Mutating a minibinder against an Hpt domain-containing protein

The target is an Hpt domain-containing protein from a Myxococcales bacterium.

Target sequence: MYRQNPAIMRLRAAYWASLPRKLDSIEVHCLAARSTAESLIQAVREVGQVKGTAGTIGFPDVAEVMSRLEAALIAYSTGERSWTEIEEALATARITVTSPRSKRRS

Starting binder sequence: MSEEFLISSSEFFDAVDRLLDEFQAGILDDPERWAAFKRFIREESGSYFREKYEALREEEDDSEEVVERRLDFADELFYFADQFLRERRARQ

Predicted starting complex, target first:
Amino acid sequence: MYRQNPAIMRLRAAYWASLPRKLDSIEVHCLAARSTAESLIQAVREVGQVKGTAGTIGFPDVAEVMSRLEAALIAYSTGERSWTEIEEALATARITVTSPRSKRRS
Amino acid sequence: MSEEFLISSSEFFDAVDRLLDEFQAGILDDPERWAAFKRFIREESGSYFREKYEALREEEDDSEEVVERRLDFADELFYFADQFLRERRARQ
Repeated sequence: MYRQNPAIMRLRAAYWASLPRKLDSIEVHCLAARSTAESLIQAVREVGQVKGTAGTIGFPDVAEVMSRLEAALIAYSTGERSWTEIEEALATARITVTSPRSKRRS
Repeated sequence: MSEEFLISSSEFFDAVDRLLDEFQAGILDDPERWAAFKRFIREESGSYFREKYEALREEEDDSEEVVERRLDFADELFYFADQFLRERRARQ
């Protein structure tokens, strides 16, 4: 558990504010991934980056939904899972990054 | 731009430096491996990260565009850190 360092709390706040735009980029690449391998590779990269950062700076709920999206993208790339699972993971990620940071989340 | 998005250069780099020193449990099972990773970032792969770190640190403007570039740098750094530590653990 990270300490209550003011600089880390500022980074968490700034990163949180950036998440809707990062998810917008991820969605564009996920949608294009059905047509191009380059978009799939980029989607996996961006999701992995957000997963790593979110887990590091103290957003475990964001890290969890990004991990599920990452797994869905990888399984789609191998033919093991359908596009529906990516759509479901994206919807969950959108809810997570747009939800208010409330005490009920504990 | 909301107040939550605003982070100064000094706040950002203080946070990054602290997080690199306190990288989370499960990856930091050996202080020598963590120290080796930080040295590797600074010395062997580090011209990219060091040059980018210094260039971003020299930006005095805290505009939304600059803040986004700093946050993107954090993404790159922590993604690399995670992959590097997983690869070294798997080889031992």

Every structure and outcome here is a computed prediction, and none comes from a laboratory measurement.

Trial 1. Carrying R57→L, the binder is predicted to bind worse than the starting sequence, which remains the working design. R57 sits in binder helix 3 and has no consistent contact with the target, yet the leucine variant cannot be placed on the target reliably. The contacts do not explain the loss.

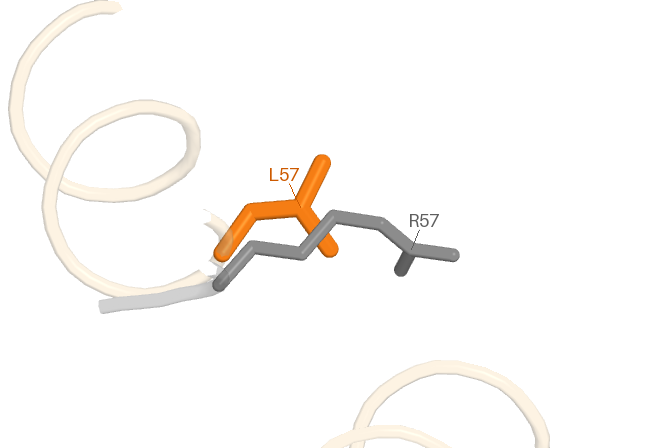
Close-up of R57→L, with the old side chain gray and the new one orange; target residues are blue in close-ups, though none is near enough to appear here. These views use one predicted model apiece and draw its polar contacts as dashes; the text counts only contacts that most of the models share.

Trial 2. With E4→I and E11→K in place, predicted binding is weaker than for the working design. Binder E4, in the N-terminal loop, rests against target A13 and shares a backbone hydrogen bond with target A14, while E11, in binder helix 1, forms a salt bridge with target R10. The variant has no dependable pose. A lysine facing that arginine may turn attraction into repulsion, but its effect cannot be separated from that of the isoleucine. Neither mutation is kept.

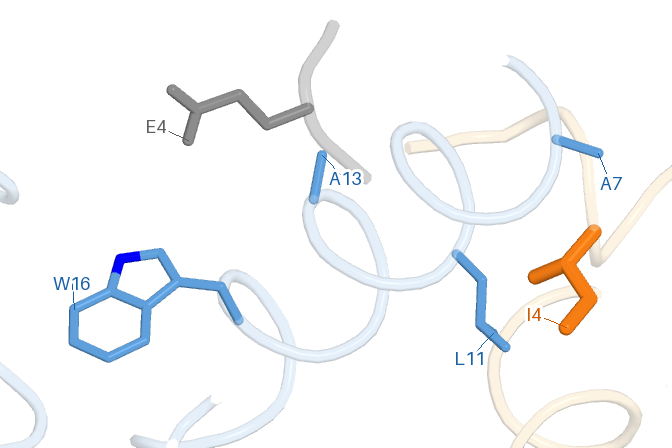
E4→I, with the variant overlaid on the earlier pose, beside target A7, L11, A13 and W16.

Trial 3. The complex with the R18→A, L71→I and D72→K variant is predicted to hold less tightly than that of the working design. In binder helix 1, R18 lies against target N5 and I8. In binder helix 4, L71 touches target A14 and Y15, and D72 pairs with target K22. The new contacts cannot be read because the variant's position is uncertain. Placing one lysine opposite another is a plausible cost, as are the shortened and reshaped side chains at the other two sites. All three are dropped.

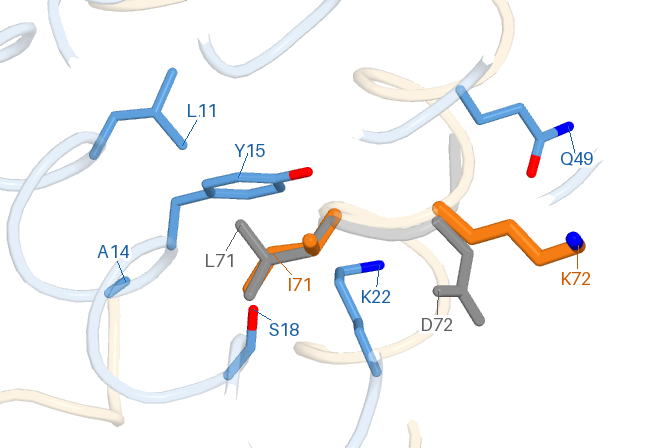
L71→I and D72→K, with target L11, A14, Y15, S18, K22 and Q49.

Trial 4. Carrying E11→V, E64→W and E68→Y, the binder is expected to bind worse than the working design, which stands. All three glutamates form salt bridges: binder E11 with target R10, and binder E64 and E68, both in helix 4, with target R21. No clear binding mode emerges for the variant. The uncharged replacements cannot form these ion pairs, and their added nonpolar surface apparently does not compensate.

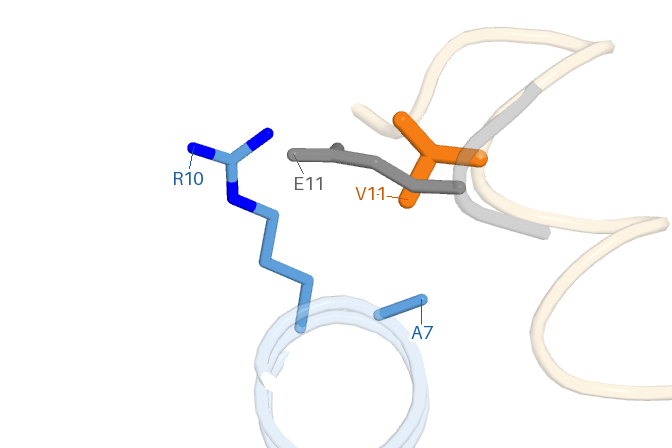
E11→V beside target A7 and R10.

Trial 5. With E11→Y and F78→H in place, computed binding is far weaker than for the working design, and both are discarded. Binder E11 supplies the charge opposite target R10, and F78, in binder helix 4, covers target T53 and T56. The variant does not settle into a trustworthy pose. Histidine is smaller and more polar than phenylalanine and may suit the threonine methyl groups less well, although the tyrosine could also contribute.

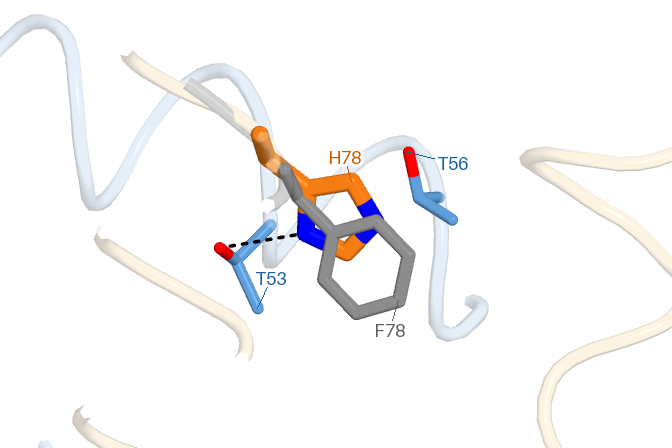
F78→H beside target T53 and T56.

Trial 6. The modelled complex with the E3→H and L71→E variant is far less tight than that of the working design. E3, in the binder's N-terminal loop, only grazes target R10, whereas binder L71 sits against target A14 and Y15. With no reliable structure for the variant, the likelier explanation is that a carboxylate is costly to bury against a methyl group and an aromatic ring. Neither mutation goes forward.

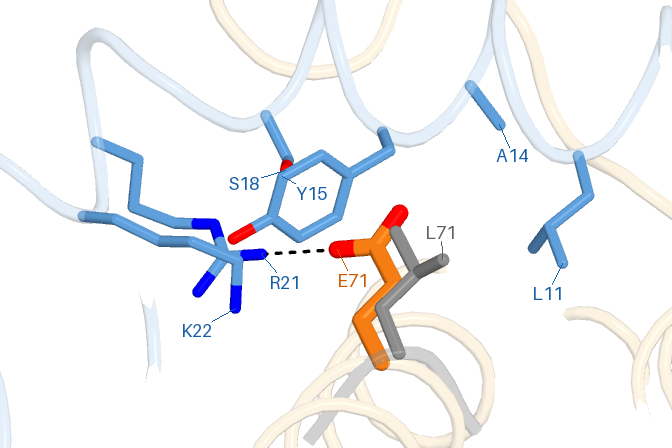
L71→E among target L11, A14, Y15, S18, R21 and K22.

Trial 7. Carrying R18→Y, the binder is predicted to bind much like the working design, so arginine stays. The tyrosine keeps the arginine's contacts with target N5 and I8 and also reaches target Y2. Elsewhere, binder L19 gains contact with target T56, but binder D14 leaves target A7 and binder E64 loses its salt bridge to target R21. These gains and losses may cancel, and a positive charge at position 18 appears dispensable.

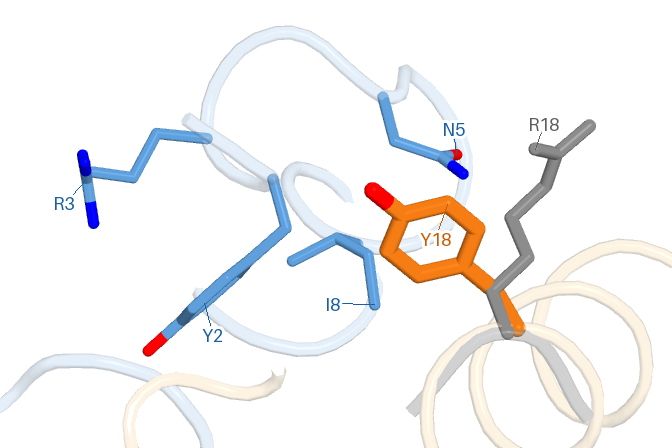
R18→Y with target Y2, R3, N5 and I8.

Trial 8. With E11→Q, D14→E and R18→H in place, all in helix 1, predicted binding is about the same as for the working design. Binder Q11 still lies against target R10, though without the salt bridge, and binder E14 touches target A7 as the aspartate does. Binder H18 retains contact with target N5 and I8 and adds a hydrogen bond to that asparagine. Either the salt bridge matters little or the other changes offset its loss. The working design is unchanged.

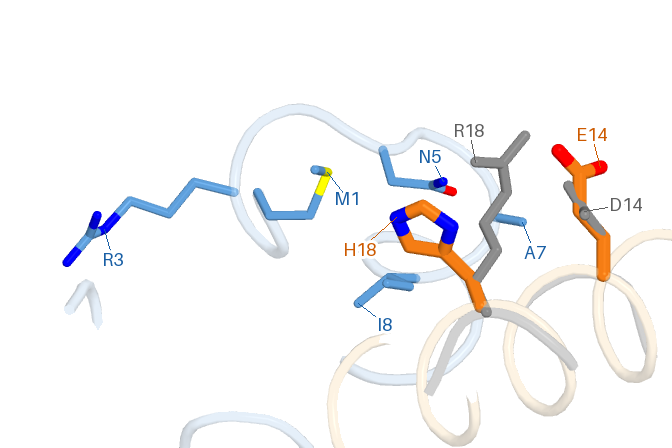
R18→H and D14→E with target M1, R3, N5, A7 and I8.

Trial 9. The E11→L, F12→L and E68→L variant is predicted to form a much weaker complex than the working design and is set aside. It removes the binder's charged partners for target R10 and R21, along with the helix 1 ring that rests on target L11. Its placement on the target is unresolved. As in trial 4, nonpolar surface may be a poor substitute for acids near both arginines, and the smaller side chain at binder position 12 may also leave a gap.

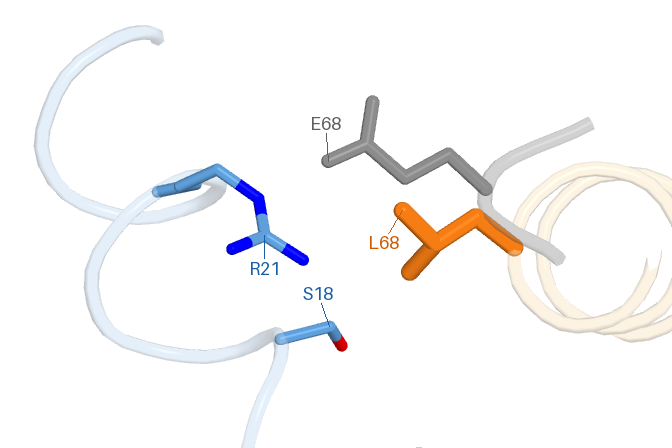
E68→L beside target S18 and R21.

Trial 10. Carrying Q24→Y and A36→S, the binder is predicted to bind better than the working design, and both mutations are adopted. Binder position 24 is in the loop after helix 1 and position 36 is in helix 2, and neither holds a steady target contact before or after. The new contacts appear elsewhere, as binder L19 meets target T56 and binder E68 lies against target R21. A small change in how the binder sits could be responsible, but neither mutation can be credited alone.

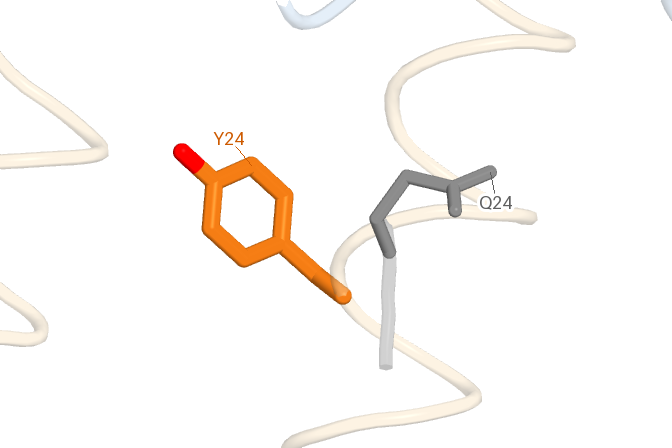
Q24→Y, with the earlier binder overlaid on the variant's pose and no target residue near enough to draw.

Trial 11. With A15→L in place, predicted binding is far weaker than for the working design, so alanine is retained. A15, in binder helix 1, nestles among target A7, I8 and L11, and the leucine variant has no credible docked position. This mutation is tested alone, so the loss belongs to it. Leucine matches the nonpolar chemistry of the patch, which suggests that size is the problem: a space that fits a methyl group probably cannot take more without pushing the helices apart.

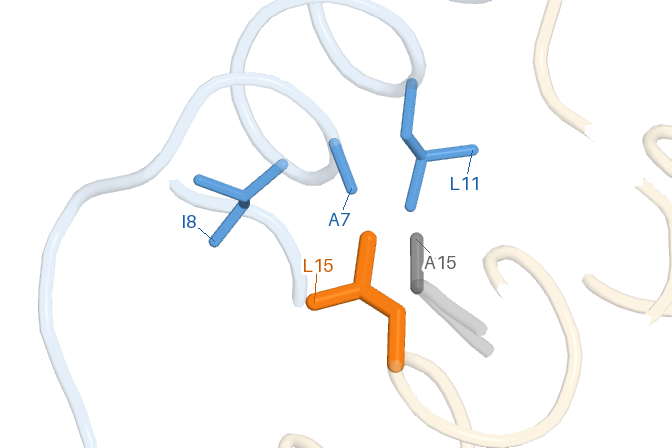
A15→L among target A7, I8 and L11.

Trial 12. The complex with the L6→I, E22→A and Y79→E variant is computed to be less tight than that of the working design. Binder L6 and E22 only brush target R10 and Y2, respectively, while Y79, in binder helix 4, lies over target G48 and Q49. The variant's pose is too uncertain to inspect. Glycine leaves a flat spot on a helix that a ring can cover well, so losing the tyrosine is the leading suspect. None of the three is kept.

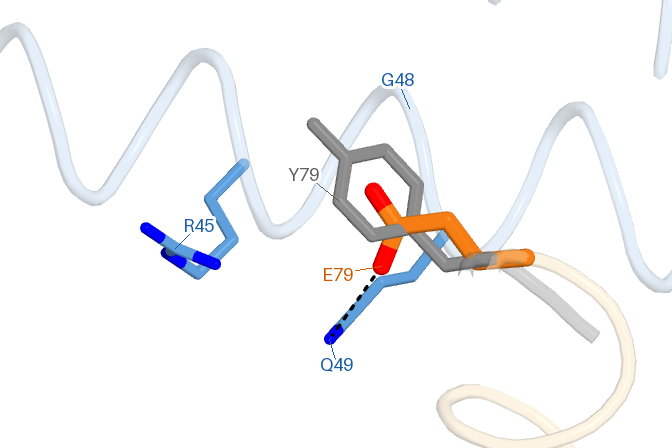
Y79→E with target R45, G48 and Q49.

Trial 13. Carrying R18→A and R70→Y, the binder is expected to bind far worse than the working design, and the pair is rejected. At this stage binder R18 touches target N5, and R70, in binder helix 4, has no regular target partner. The variant cannot be positioned with confidence. Both variants with alanine at position 18 lose ground, while those with tyrosine or histidine hold level. Bulk there may therefore help, though alanine is never tested alone.

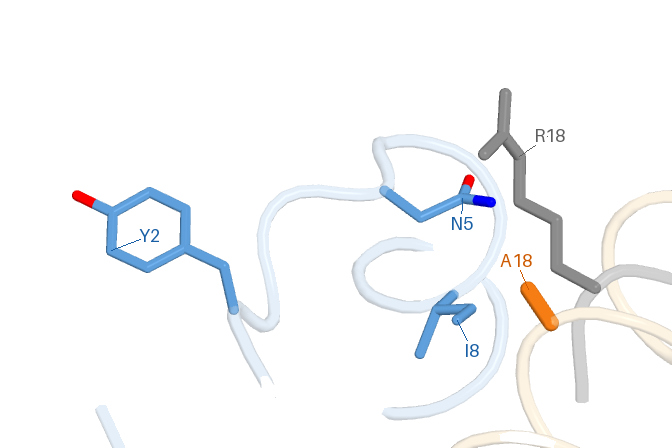
R18→A with target Y2, N5 and I8.

Trial 14. With E22→T, S47→G and Y48→R in place, predicted binding is far stronger than for the working design, and all three are carried forward. Position 22, in binder helix 1, trades a glancing contact with target Y2 for one with target M1. Binder positions 47, in a loop, and 48, in helix 3, have no lasting target contact in either form. Binder E4 gains contact with target A17, while binder I7, D14 and R18 lose their packing against target A14, A7 and N5, respectively. These shifts do not account for so large a gain, which may instead involve the binder's own fold.

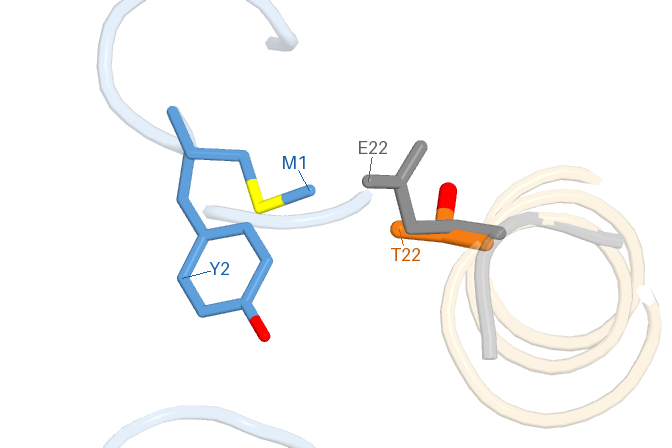
E22→T beside target M1 and Y2.

Trial 15. The complex with the R88→E variant is predicted to hold far more tightly, and this variant becomes the working design. Position 88 lies late in binder helix 4. Neither side chain makes a steady target contact, and no contact changes elsewhere, so the interface offers no direct explanation. One possibility is that a more negative binder better complements a target surface rich in arginine and lysine.

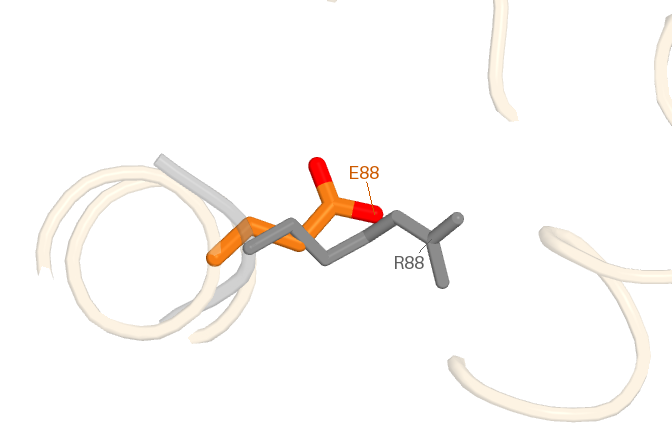
R88→E, with no target residue close enough to be shown.

Trial 16. Carrying D14→E and I41→A, the binder is predicted to bind worse than the working design, and neither is kept. The longer binder E14 rests on target A7, which the aspartate hardly reaches, and binder F78 gains contact with target T56. Position 41, in binder helix 2, has no steady target contact with either side chain. The added contacts do not explain a loss, but trimming the isoleucine may loosen the binder's internal packing.

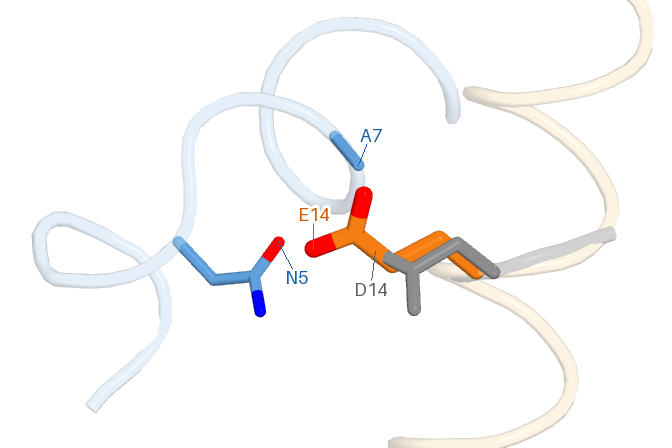
D14→E beside target N5 and A7.

Trial 17. With F5→A and D14→E in place, modelled binding is about the same as for the working design, which is retained. F5, in the binder's N-terminal loop, lies against target A17, whereas alanine only skims target A13, A14 and A17. Binder D72 also loses a salt bridge to target R21. In return, binder E14, I7, E11 and F78 gain packing against target A7, A14, R10 and T56, respectively. The ring appears replaceable here, perhaps because these other contacts make up for it.

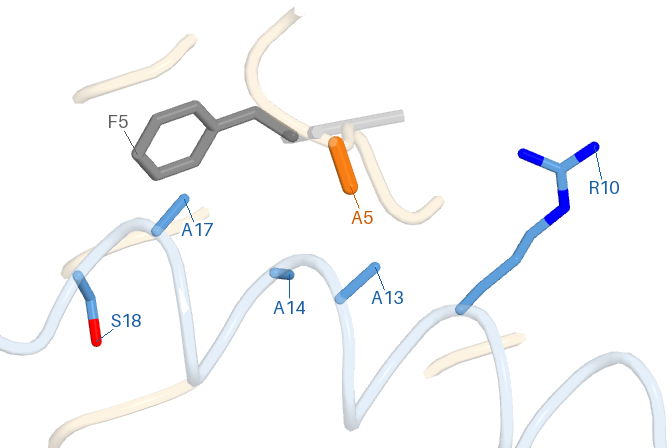
F5→A with target R10, A13, A14, A17 and S18.

Trial 18. The complex with the F5→A, D61→G and A74→L variant is predicted to be less tight than that of the working design, so none is adopted. Binder position 5 shifts its contact from target A17 to A14, and loop position 61 has no steady target contact before or after. In binder helix 4, A74 scarcely reaches target T53, while leucine presses against target L11 and T53. Binder L19 moves from target T56 to I57, and binder F78 picks up target T56. Since F5→A is tolerated in trial 17, crowding by the leucine or a looser glycine loop seems the likelier cause.

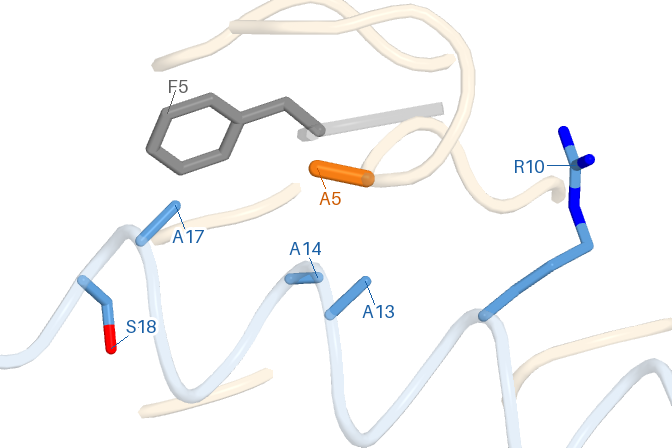
F5→A in this variant, near target R10, A13, A14, A17 and S18.

The best design overall is the one from trial 15, carrying E22→T, Q24→Y, A36→S, S47→G, Y48→R and R88→E. It is predicted to bind far better than the starting binder, and its interface is modelled with confidence.

Final binder sequence: MSEEFLISSSEFFDAVDRLLDTFYAGILDDPERWASFKRFIREESGGRFREKYEALREEEDDSEEVVERRLDFADELFYFADQFLREERARQ

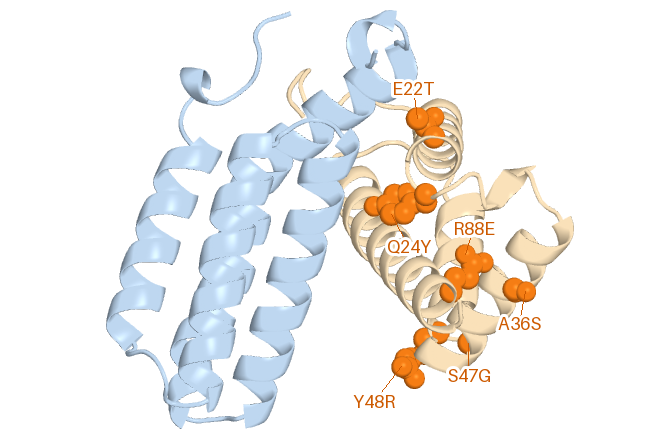
The whole final complex, with the target pale blue, the binder pale orange and the side chains that differ from the start shown as orange spheres.

Against this target, the predictions favor a closely fitted nonpolar center with acidic residues beside it. Binder I7, F12, A15 and L19 together cover target A7, I8 and L11, and the clearest lesson is to keep position 15 small. Binder L71 supplies a nonpolar side chain for target A14 and Y15. Aromatic rings cover much of the rest: binder F23 and Y24 on target T56, with the tyrosine also hydrogen bonding to it in the final model, binder F78 on target T53, and binder Y79 on target R45, G48 and Q49.

Among the polar contacts, binder E11 pairs with target R10, and binder E68, D72 and D75 engage the basic patch of target R21 and K22. Binder D75, which is never varied, also hydrogen bonds to target Y15 and T53, and the backbone of the binder's N-terminal loop hydrogen bonds to target R10 and A14. Variants with alanine at binder position 5, glutamine at 11, or tyrosine or histidine at 18 can match the predicted binding of their parent designs.

The predictions disfavor leucine at binder positions 15 and 57. Less certainly, because these mutations come in groups, they disfavor lysine opposite the target's basic residues, hydrophobic replacements for the interface glutamates, a charge at 71, alanine at 18, and more polar residues at 78 or 79. Every predicted gain comes from mutations with little or no direct target contact when introduced, so the favored approach is to preserve the central contacts and explore the positions outside them, as with glutamate at 88.